The target is a cold-shock DNA-binding protein from Acetobacteraceae.

Target sequence: MPTGTVVWYQAHKGYGFIRPDDGGPDVMVHASVVEAAGRRELKKGEEITYEATQLPKKPAPIVTRIAPG

Starting nanobody, numbered sequentially like the target: QVQLVESVGGLVQPGDSLRLSCAASGPNFRINIMAWFRQVPGKEREFVSHIFDSGYAKYADSVEGRFTISRDSAKRTVYLQMNTLAPEDTAAYYCAALVFLYGSGNRVDVQFSWGQGTLVTVSS

Folding the sequences together gives this model.
């Protein structure tokens, strides 16, 4: 499972970004994924293990799950 | 899976405005993100704008200040107001919708839908 660092998360905007440890582009994490993990927010700099799926014709994968660091 | 239908685009002159709409039908899921993309023949489909169910919106640099995305919270409809159109904005415009559904193991399932596209031509 990929790992990364939370760049930022803003609950009032309903999303944030994770910087992958492997050096790829930052990936978006939506509030639904954070809430499914039982959390209200993510902290900047927090290490996160996540799952993502690549959707057809979409340039970036979509985060579908996060796990406690 | 939700289906998306864009409004008819059009042929306009440089400096004109045009408003696109996109309505969702099918399963009555809450749509978490609605977006617009565009594609010029021979190029990859590119991001134009998206709007979250929170109301927060983001724009590509090339359209910020000229385009405005909005959505009707009571309807599953997204709009793109395009002002100060230029020939560089000529493209097929595609609506997109992303639905997050709770899955097993604290995971969400994702449904991602594209519209059929609508042509916007800005004369040179």
């Amino acid at each position: 499972m990929p790992t990364g660092t939370v760049v930022w998360y803003q609950a009032h905007k309903g999303y944030g970004f994770i910087r992958p440890d492997d050096g790829g582009p930052d990936v978006m994490v939506h509030a639904s994924v954070v809430e499914a993990a039982g959390r209200r927010e993510l902290k900047k700099g927090e290490e996160i293990t996540y799952e993502a799926t690549q959707l057809p014709k979409k340039p970036a994968p979509i985060v579908t799950r996060i796990a406690p660091g | 899976q939700v289906q998306l239908v864009e409004s008819v685009g059009g042929l306009v002159q440089p400096g004109d405005s045009l408003r696109l709409s996109c309505a969702a039908s099918g399963p009555n899921f809450r749509i978490n993100i609605m977006a617009w993309f565009r594609q010029v023949p021979g190029k990859e489909r590119e991001f134009v704008s998206h709007i979250f169910d929170s109301g927060y919106a983001k724009y590509a640099d090339s359209v910020e200040g000229r385009f405005t995305i909005s959505r009707d919270s009571a309807k599953r409809t997204v709009y793109l107001q395009m002002n100060t159109l230029a020939p560089e904005d000529t493209a097929a415009y595609y609506c997109a919708a992303l639905v997050f559904l709770y899955g097993s193991g604290n995971r969400v399932d994702v449904q991602f839908s594209w519209g059929q596209g609508t042509l916007v031509t800005v004369s040179s």

All structures and binding effects here come from computation, not measurement.

## Variant 1

Q: Is S54→R, in the binder's CDR2, bad news for predicted binding?

A: No, it's neutral news. Serine hydrogen-bonds to the backbone of target K13. The longer arginine instead bonds to the target's A11 backbone, rests on G14 and forms a salt bridge with E35. Binder R107 and V110 lose some packing, perhaps cancelling the gain. The starting design remains the parent sequence.

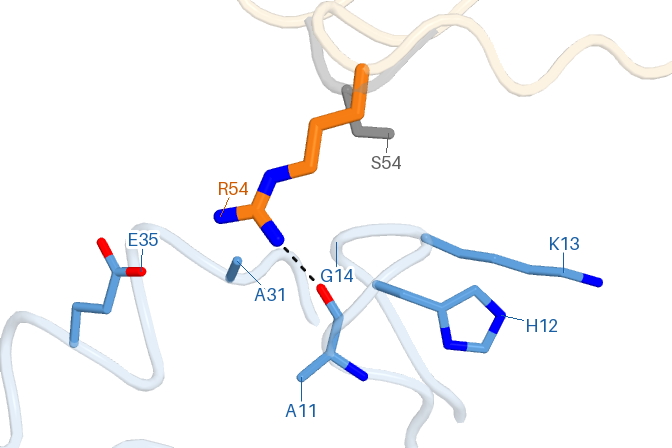
S54→R near target A11, G14 and E35, with the old side chain gray, the new one orange and target residues blue. Only one of the repeated predictions is pictured each time, with dashes for its possible hydrogen bonds; the text goes by what most predictions agree on, which may be fewer bonds.

## Variant 2

Q: Is the binder worse after S54→F, L98→F, V108→Y and F112→W?

A: Yes, it is predicted to bind far worse, and no reliable pose emerges. All four side chains grow. In the parent's CDR3, L98 lies against target I62, V108 against V33 and T64, and F112 against L55 and K58. Crowding is plausible, but no single change can be blamed.

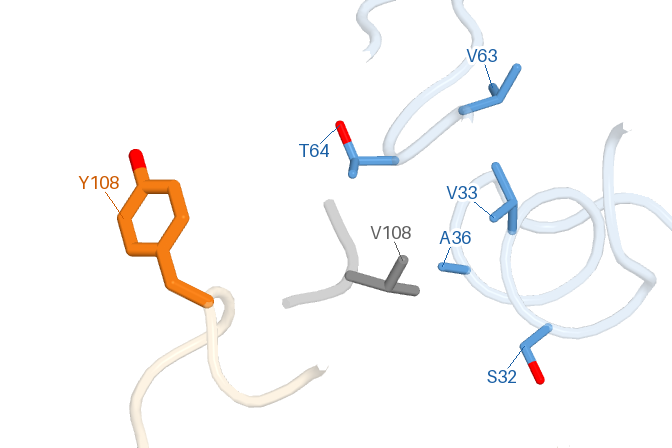
V108→Y near target V33 and T64, overlaid on the parent's pose.

## Variant 3

Q: Which binds more tightly, the parent sequence or the variant with S54→G, Y56→F and L98→F?

A: The parent is predicted to. The changes remove two CDR2 hydroxyls beside target K13 and Y15 and add bulk near target I62. The variant's pose is too uncertain to show which matters.

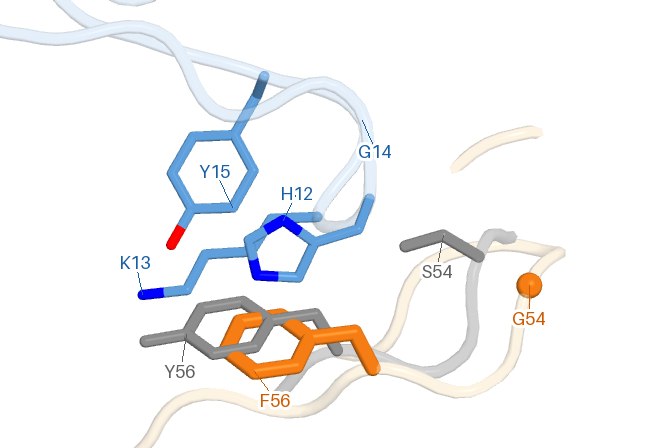
Y56→F and S54→G beside target K13 and Y15.

## Variant 4

Q: How do N32→D, D53→R, Y102→P and N106→M alter the interaction?

A: It is predicted to strengthen. In CDR1, D32 adds hydrogen bonds to the backbone of target A31 and S32. Binder position 53, which only grazed target H30, now bonds to S32 and pairs with E35, suggesting that positive charge suits this spot. P102 gives up tyrosine's contact with target A36, while position 106 shifts from A36 to A37. The changes share the credit and form the new parent sequence.

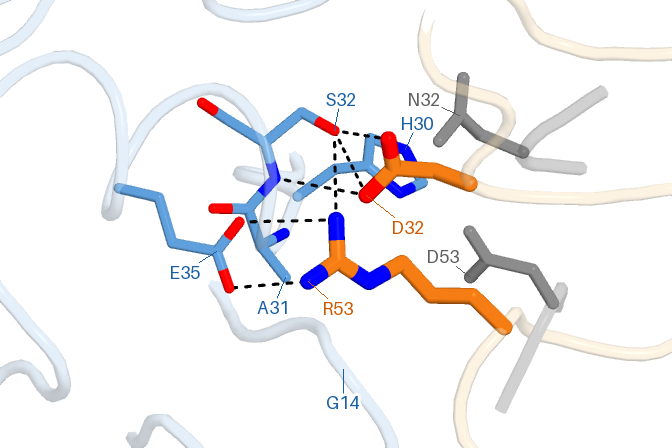
N32→D and D53→R near target H30, S32 and E35.

## Variant 5

Q: Are R30→V, R53→F, Y56→F and Q111→D bad news for binding?

A: Yes, predicted binding suffers badly, with no dependable pose. Both binder arginines pair with target E35 in the parent, which their nonpolar replacements cannot do. That may contribute, though Y56 also loses its hydroxyl and position 111 gains a charge near target L55.

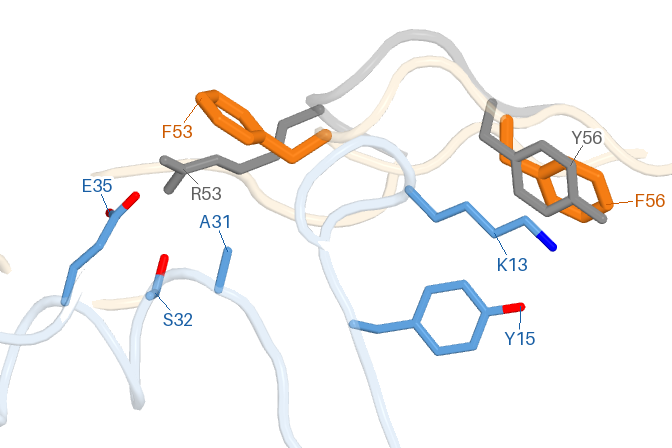
Y56→F and R53→F near target Y15 and E35, overlaid on the parent's pose.

## Variant 6

Q: Is the binder worse after R30→I, F52→N, L98→V and R107→K?

A: Yes, far worse in the prediction, which finds no convincing pose. In the parent, binder R30 pairs with target E35, F52 lies against Y15, L98 against H30, and R107 pairs with E51. Lysine keeps that last charge, but the lost ring and shorter side chain may leave gaps.

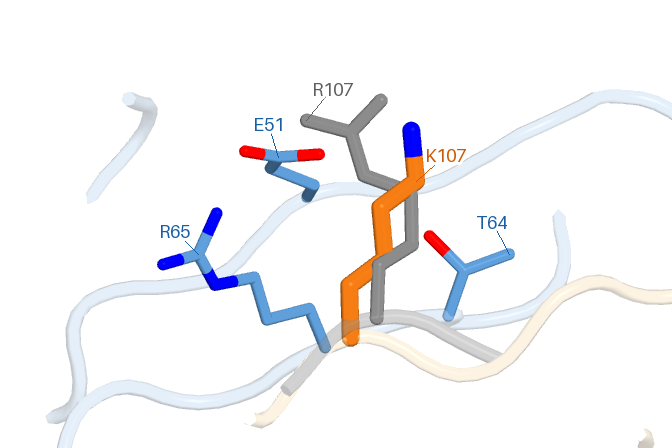
R107→K beside target E51, T64 and R65.

## Variant 7

Q: Which binds more tightly, the R30→K variant or the parent sequence?

A: The variant is predicted to, and it becomes the parent. Lysine loses arginine's salt bridge with target E35 and makes no lasting contact. Elsewhere, binder framework residues F37, R45 and W114 gain contacts with target P59, K57 and the P56 backbone, respectively, while binder D32 and S54 lose some. The benefit may come from a shift in how the binder sits.

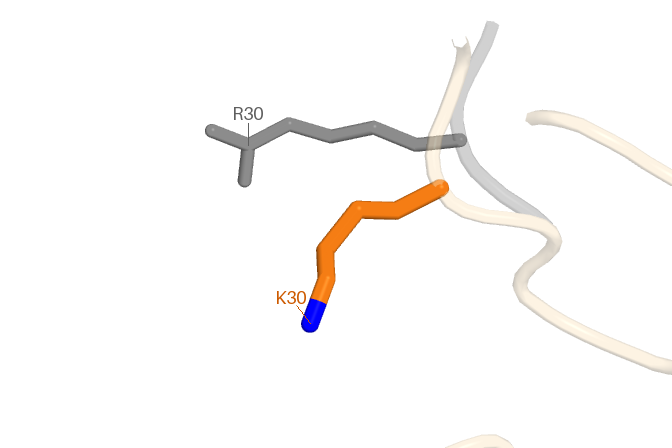
R30→K, with the old binder overlaid on the new pose and no target residue close enough to draw.

## Variant 8

Q: How does R107→N, in CDR3, alter the interaction?

A: It is predicted to weaken sharply. Arginine pairs with target E51 and lies along T64 and R65, despite sharing R65's charge. Short, neutral asparagine keeps only the R65 contact, and binder M106 leaves target A37. Reach and charge both seem to matter here.

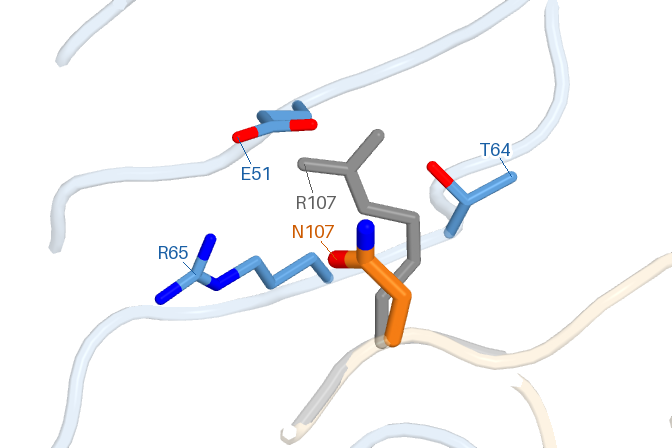
R107→N beside target E51, T64 and R65.

## Variant 9

Q: Is K58→E, in the binder's CDR2, bad news for binding?

A: Yes, predicted binding suffers greatly. Lysine brushes target F17, whereas glutamate finds no stable partner. Binder K30 and D32 gain polar contacts, but framework F37 and R45 leave target P59 and K57. That loosening may explain the loss.

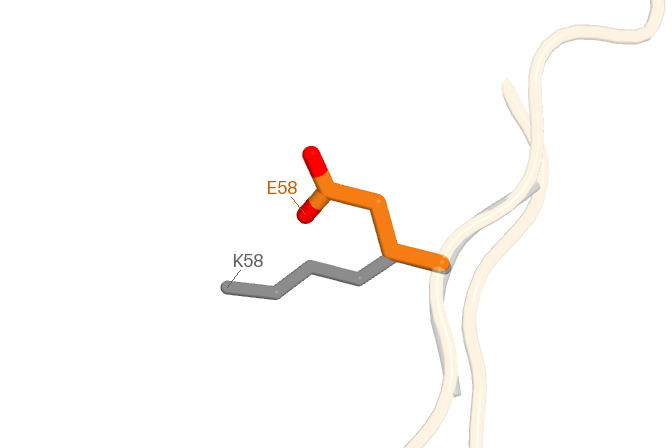
Binder K58→E, with the old binder overlaid on the new pose and no target residue close enough to draw.

## Variant 10

Q: Is the binder worse after D32→S, G105→V and V108→I?

A: Yes, it is predicted to bind far worse, without a trustworthy pose. In the parent, binder D32 rests on target H30, G105 has no lasting contact, and V108 sits against V33 and T64. Branched valine could restrict CDR3 and isoleucine could crowd it, but neither is tested alone.

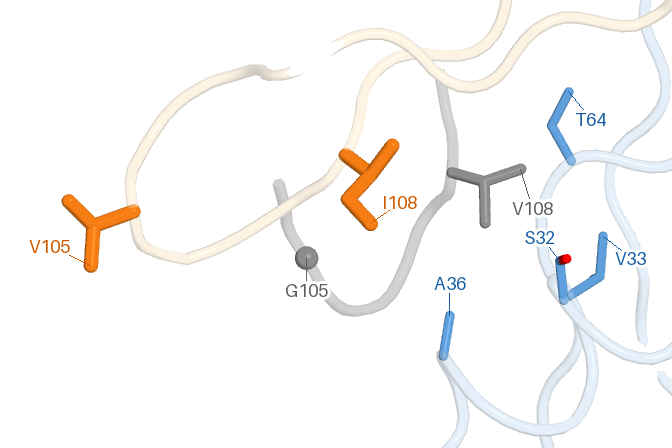
V108→I and G105→V near target V33, A36 and T64, overlaid on the parent's pose.

## Variant 11

Q: Which binds more tightly, the parent sequence or the variant with D32→N, M106→G and R107→Y?

A: The parent, by a wide predicted margin; the variant has no reliable pose. Position 32 loses its charge beside target H30, and glycine removes the side chain touching A37. Tyrosine cannot form a salt bridge with target E51, a plausible cost given R107→N.

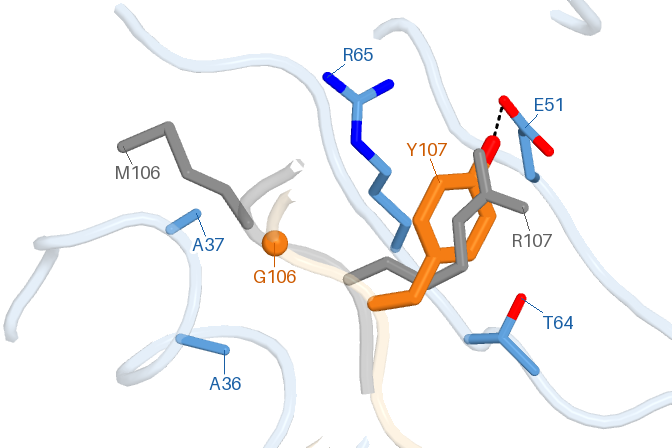
R107→Y and M106→G near target E51, R65 and A37.

## Variant 12

Q: How do I33→L, Y56→A, F100→Y and R107→K alter the interaction?

A: It is predicted to weaken greatly, and the pose becomes uncertain. Binder F100 nestles among target H30, S32, V33 and I62, where an added hydroxyl may fit poorly. The other changes also touch the interface, at target H30, Y15 and E51, so the cause stays open.

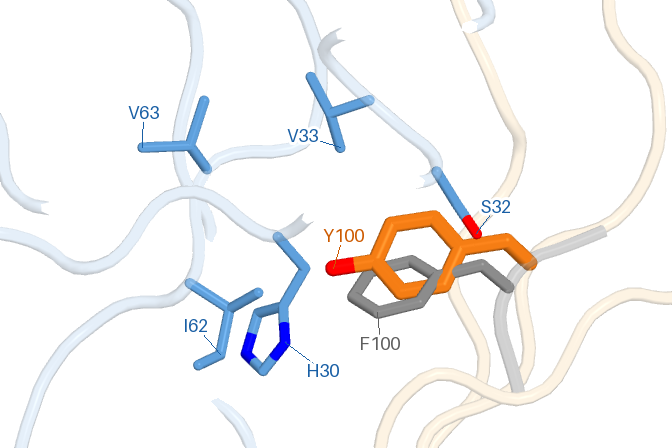
F100→Y among target H30, S32, V33 and I62.

## Variant 13

Q: Are Y56→S, K58→E and M106→G bad news for binding?

A: No, good news: predicted binding rises, and this becomes the parent sequence. S56 still touches target K13 and Y15. E58 now hydrogen-bonds to target Y15 and rests against Y15 and F17, while G106 trades the A37 contact for faint ones nearby. Binder F52 gains target M28, and F37 gains target K58. Since K58→E alone hurts, context matters: the smaller residue at 56 may give glutamate room.

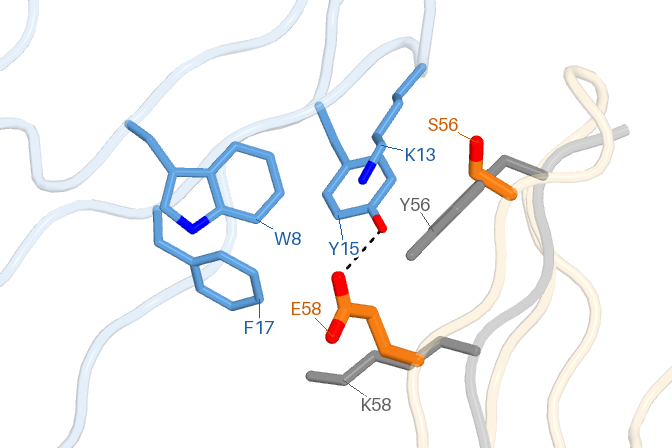
Binder Y56→S and K58→E beside target W8, K13, Y15 and F17.

## Variant 14

Q: Is the binder worse after D32→N, R107→V and V110→N?

A: Yes, far worse by prediction, with no settled pose. Valine cannot pair with target E51, asparagine at 110 puts a polar group where valine met nonpolar I62, and position 32 loses its charge. Any of these could contribute.

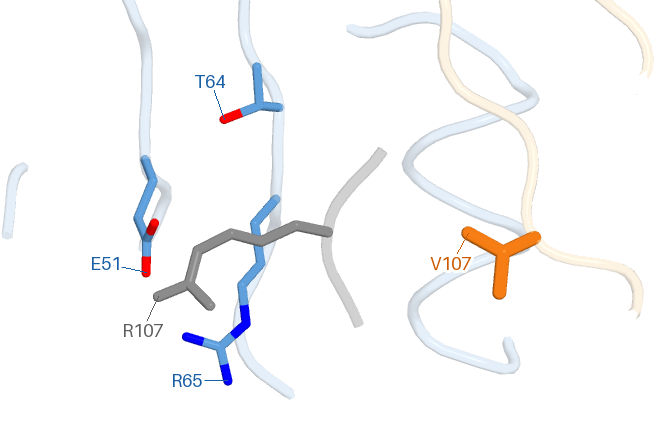
R107→V near target E51, T64 and R65, overlaid on the parent's pose.

## Variant 15

Q: Which binds more tightly, the parent sequence or the variant with D32→N, G106→N and F112→L?

A: The parent is strongly favored in the prediction. N32 still touches target H30, and N106 adds hydrogen bonds to target R65 and the I66 backbone. However, L112 keeps target L55 but loses K58, and binder I33, F37 and L98 also lose contacts. The new bonds apparently cannot repay the lost packing.

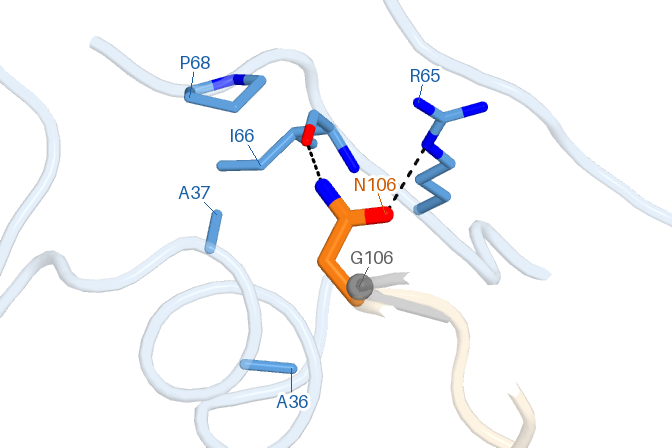
G106→N near target R65 and I66.

## Variant 16

Q: How do D32→E, L98→F and F100→Y alter the interaction?

A: It is predicted to weaken severely, leaving no credible pose. Each change enlarges a side chain that sits against target H30 or I62, so together they may overfill this patch.

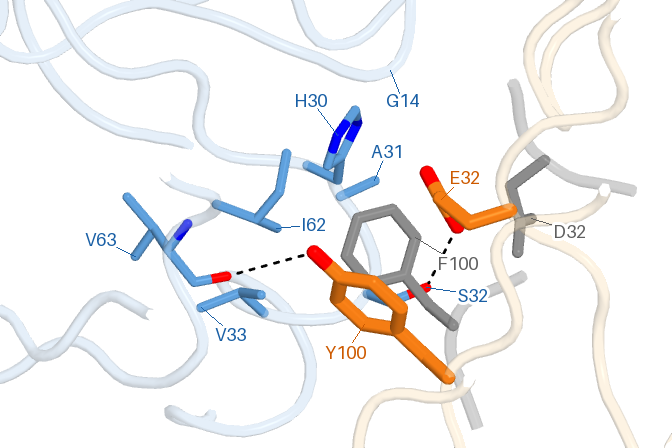
F100→Y and D32→E around target H30, S32 and I62.

## Variant 17

Q: Is K30→R, in CDR1, bad news for binding?

A: Yes, predicted binding suffers heavily. Neither side chain holds a target contact, so local chemistry does not explain it. Binder F37, R45 and E58 lose their packing on target K58, K57 and F17, respectively, again suggesting an indirect effect of position 30.

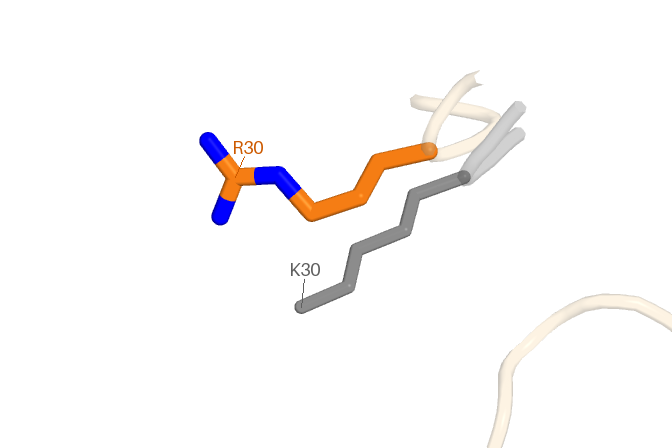
K30→R, with no target residue close enough to draw.

## Variant 18

Q: Is the binder worse after G105→I, in CDR3?

A: Yes, it is predicted to bind worse. Glycine's backbone hydrogen-bonds to target R65, which isoleucine only skims. Binder V110 gains target L55, but F37 and R45 lose packing on target K58 and K57. Glycine's flexibility probably helps the loop adopt its bonding shape.

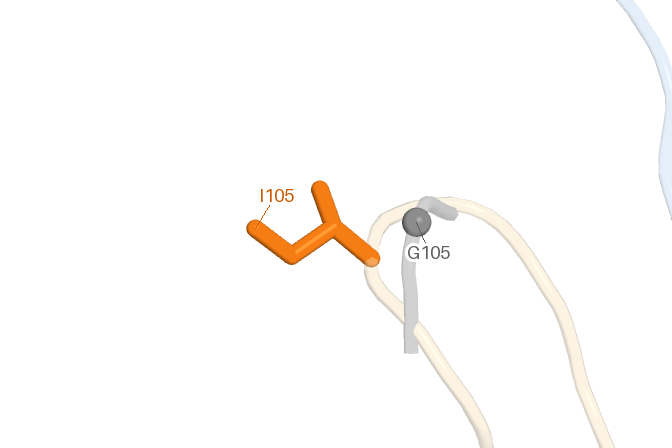
G105→I, with no target residue close enough to draw.

## What the target wants

Variant 13 is the best overall, predicted to bind far better than the start, with a confidently modelled interface. It carries R30→K, N32→D, D53→R, Y56→S, K58→E, Y102→P and N106→G.

Final sequence: QVQLVESVGGLVQPGDSLRLSCAASGPNFKIDIMAWFRQVPGKEREFVSHIFRSGSAEYADSVEGRFTISRDSAKRTVYLQMNTLAPEDTAAYYCAALVFLPGSGGRVDVQFSWGQGTLVTVSS

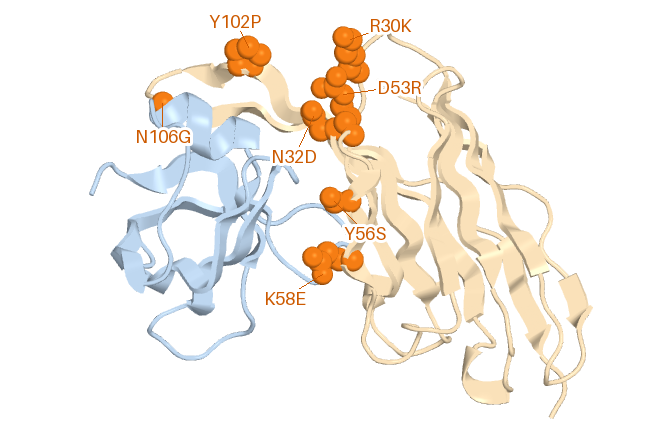
The final complex, with the target pale blue, the binder pale orange and side chains that differ from the start as orange spheres.

The predictions favor a close nonpolar fit around target H30, V33 and I62, supplied by binder I33, L98, F100, V108 and V110, with D32 beside H30. Binder V108 also bonds backbone to backbone with target T64. Nearby, they favor a long, positive R107 for target E51 and a flexible G105 for R65.

Around target Y15 and F17, they favor aromatic F52, small polar residues at binder 54 and 56, and E58, which succeeds only alongside S56 and G106. Binder F37, R45, F112 and W114 hold the target's loop from L55 to P59, and lysine is preferred to arginine at binder 30.

The predictions argue against replacing R107, adding bulk at 105 or trading away packing on that loop. Enlarging the central nonpolar residues also looks risky, though it is tested only in combinations.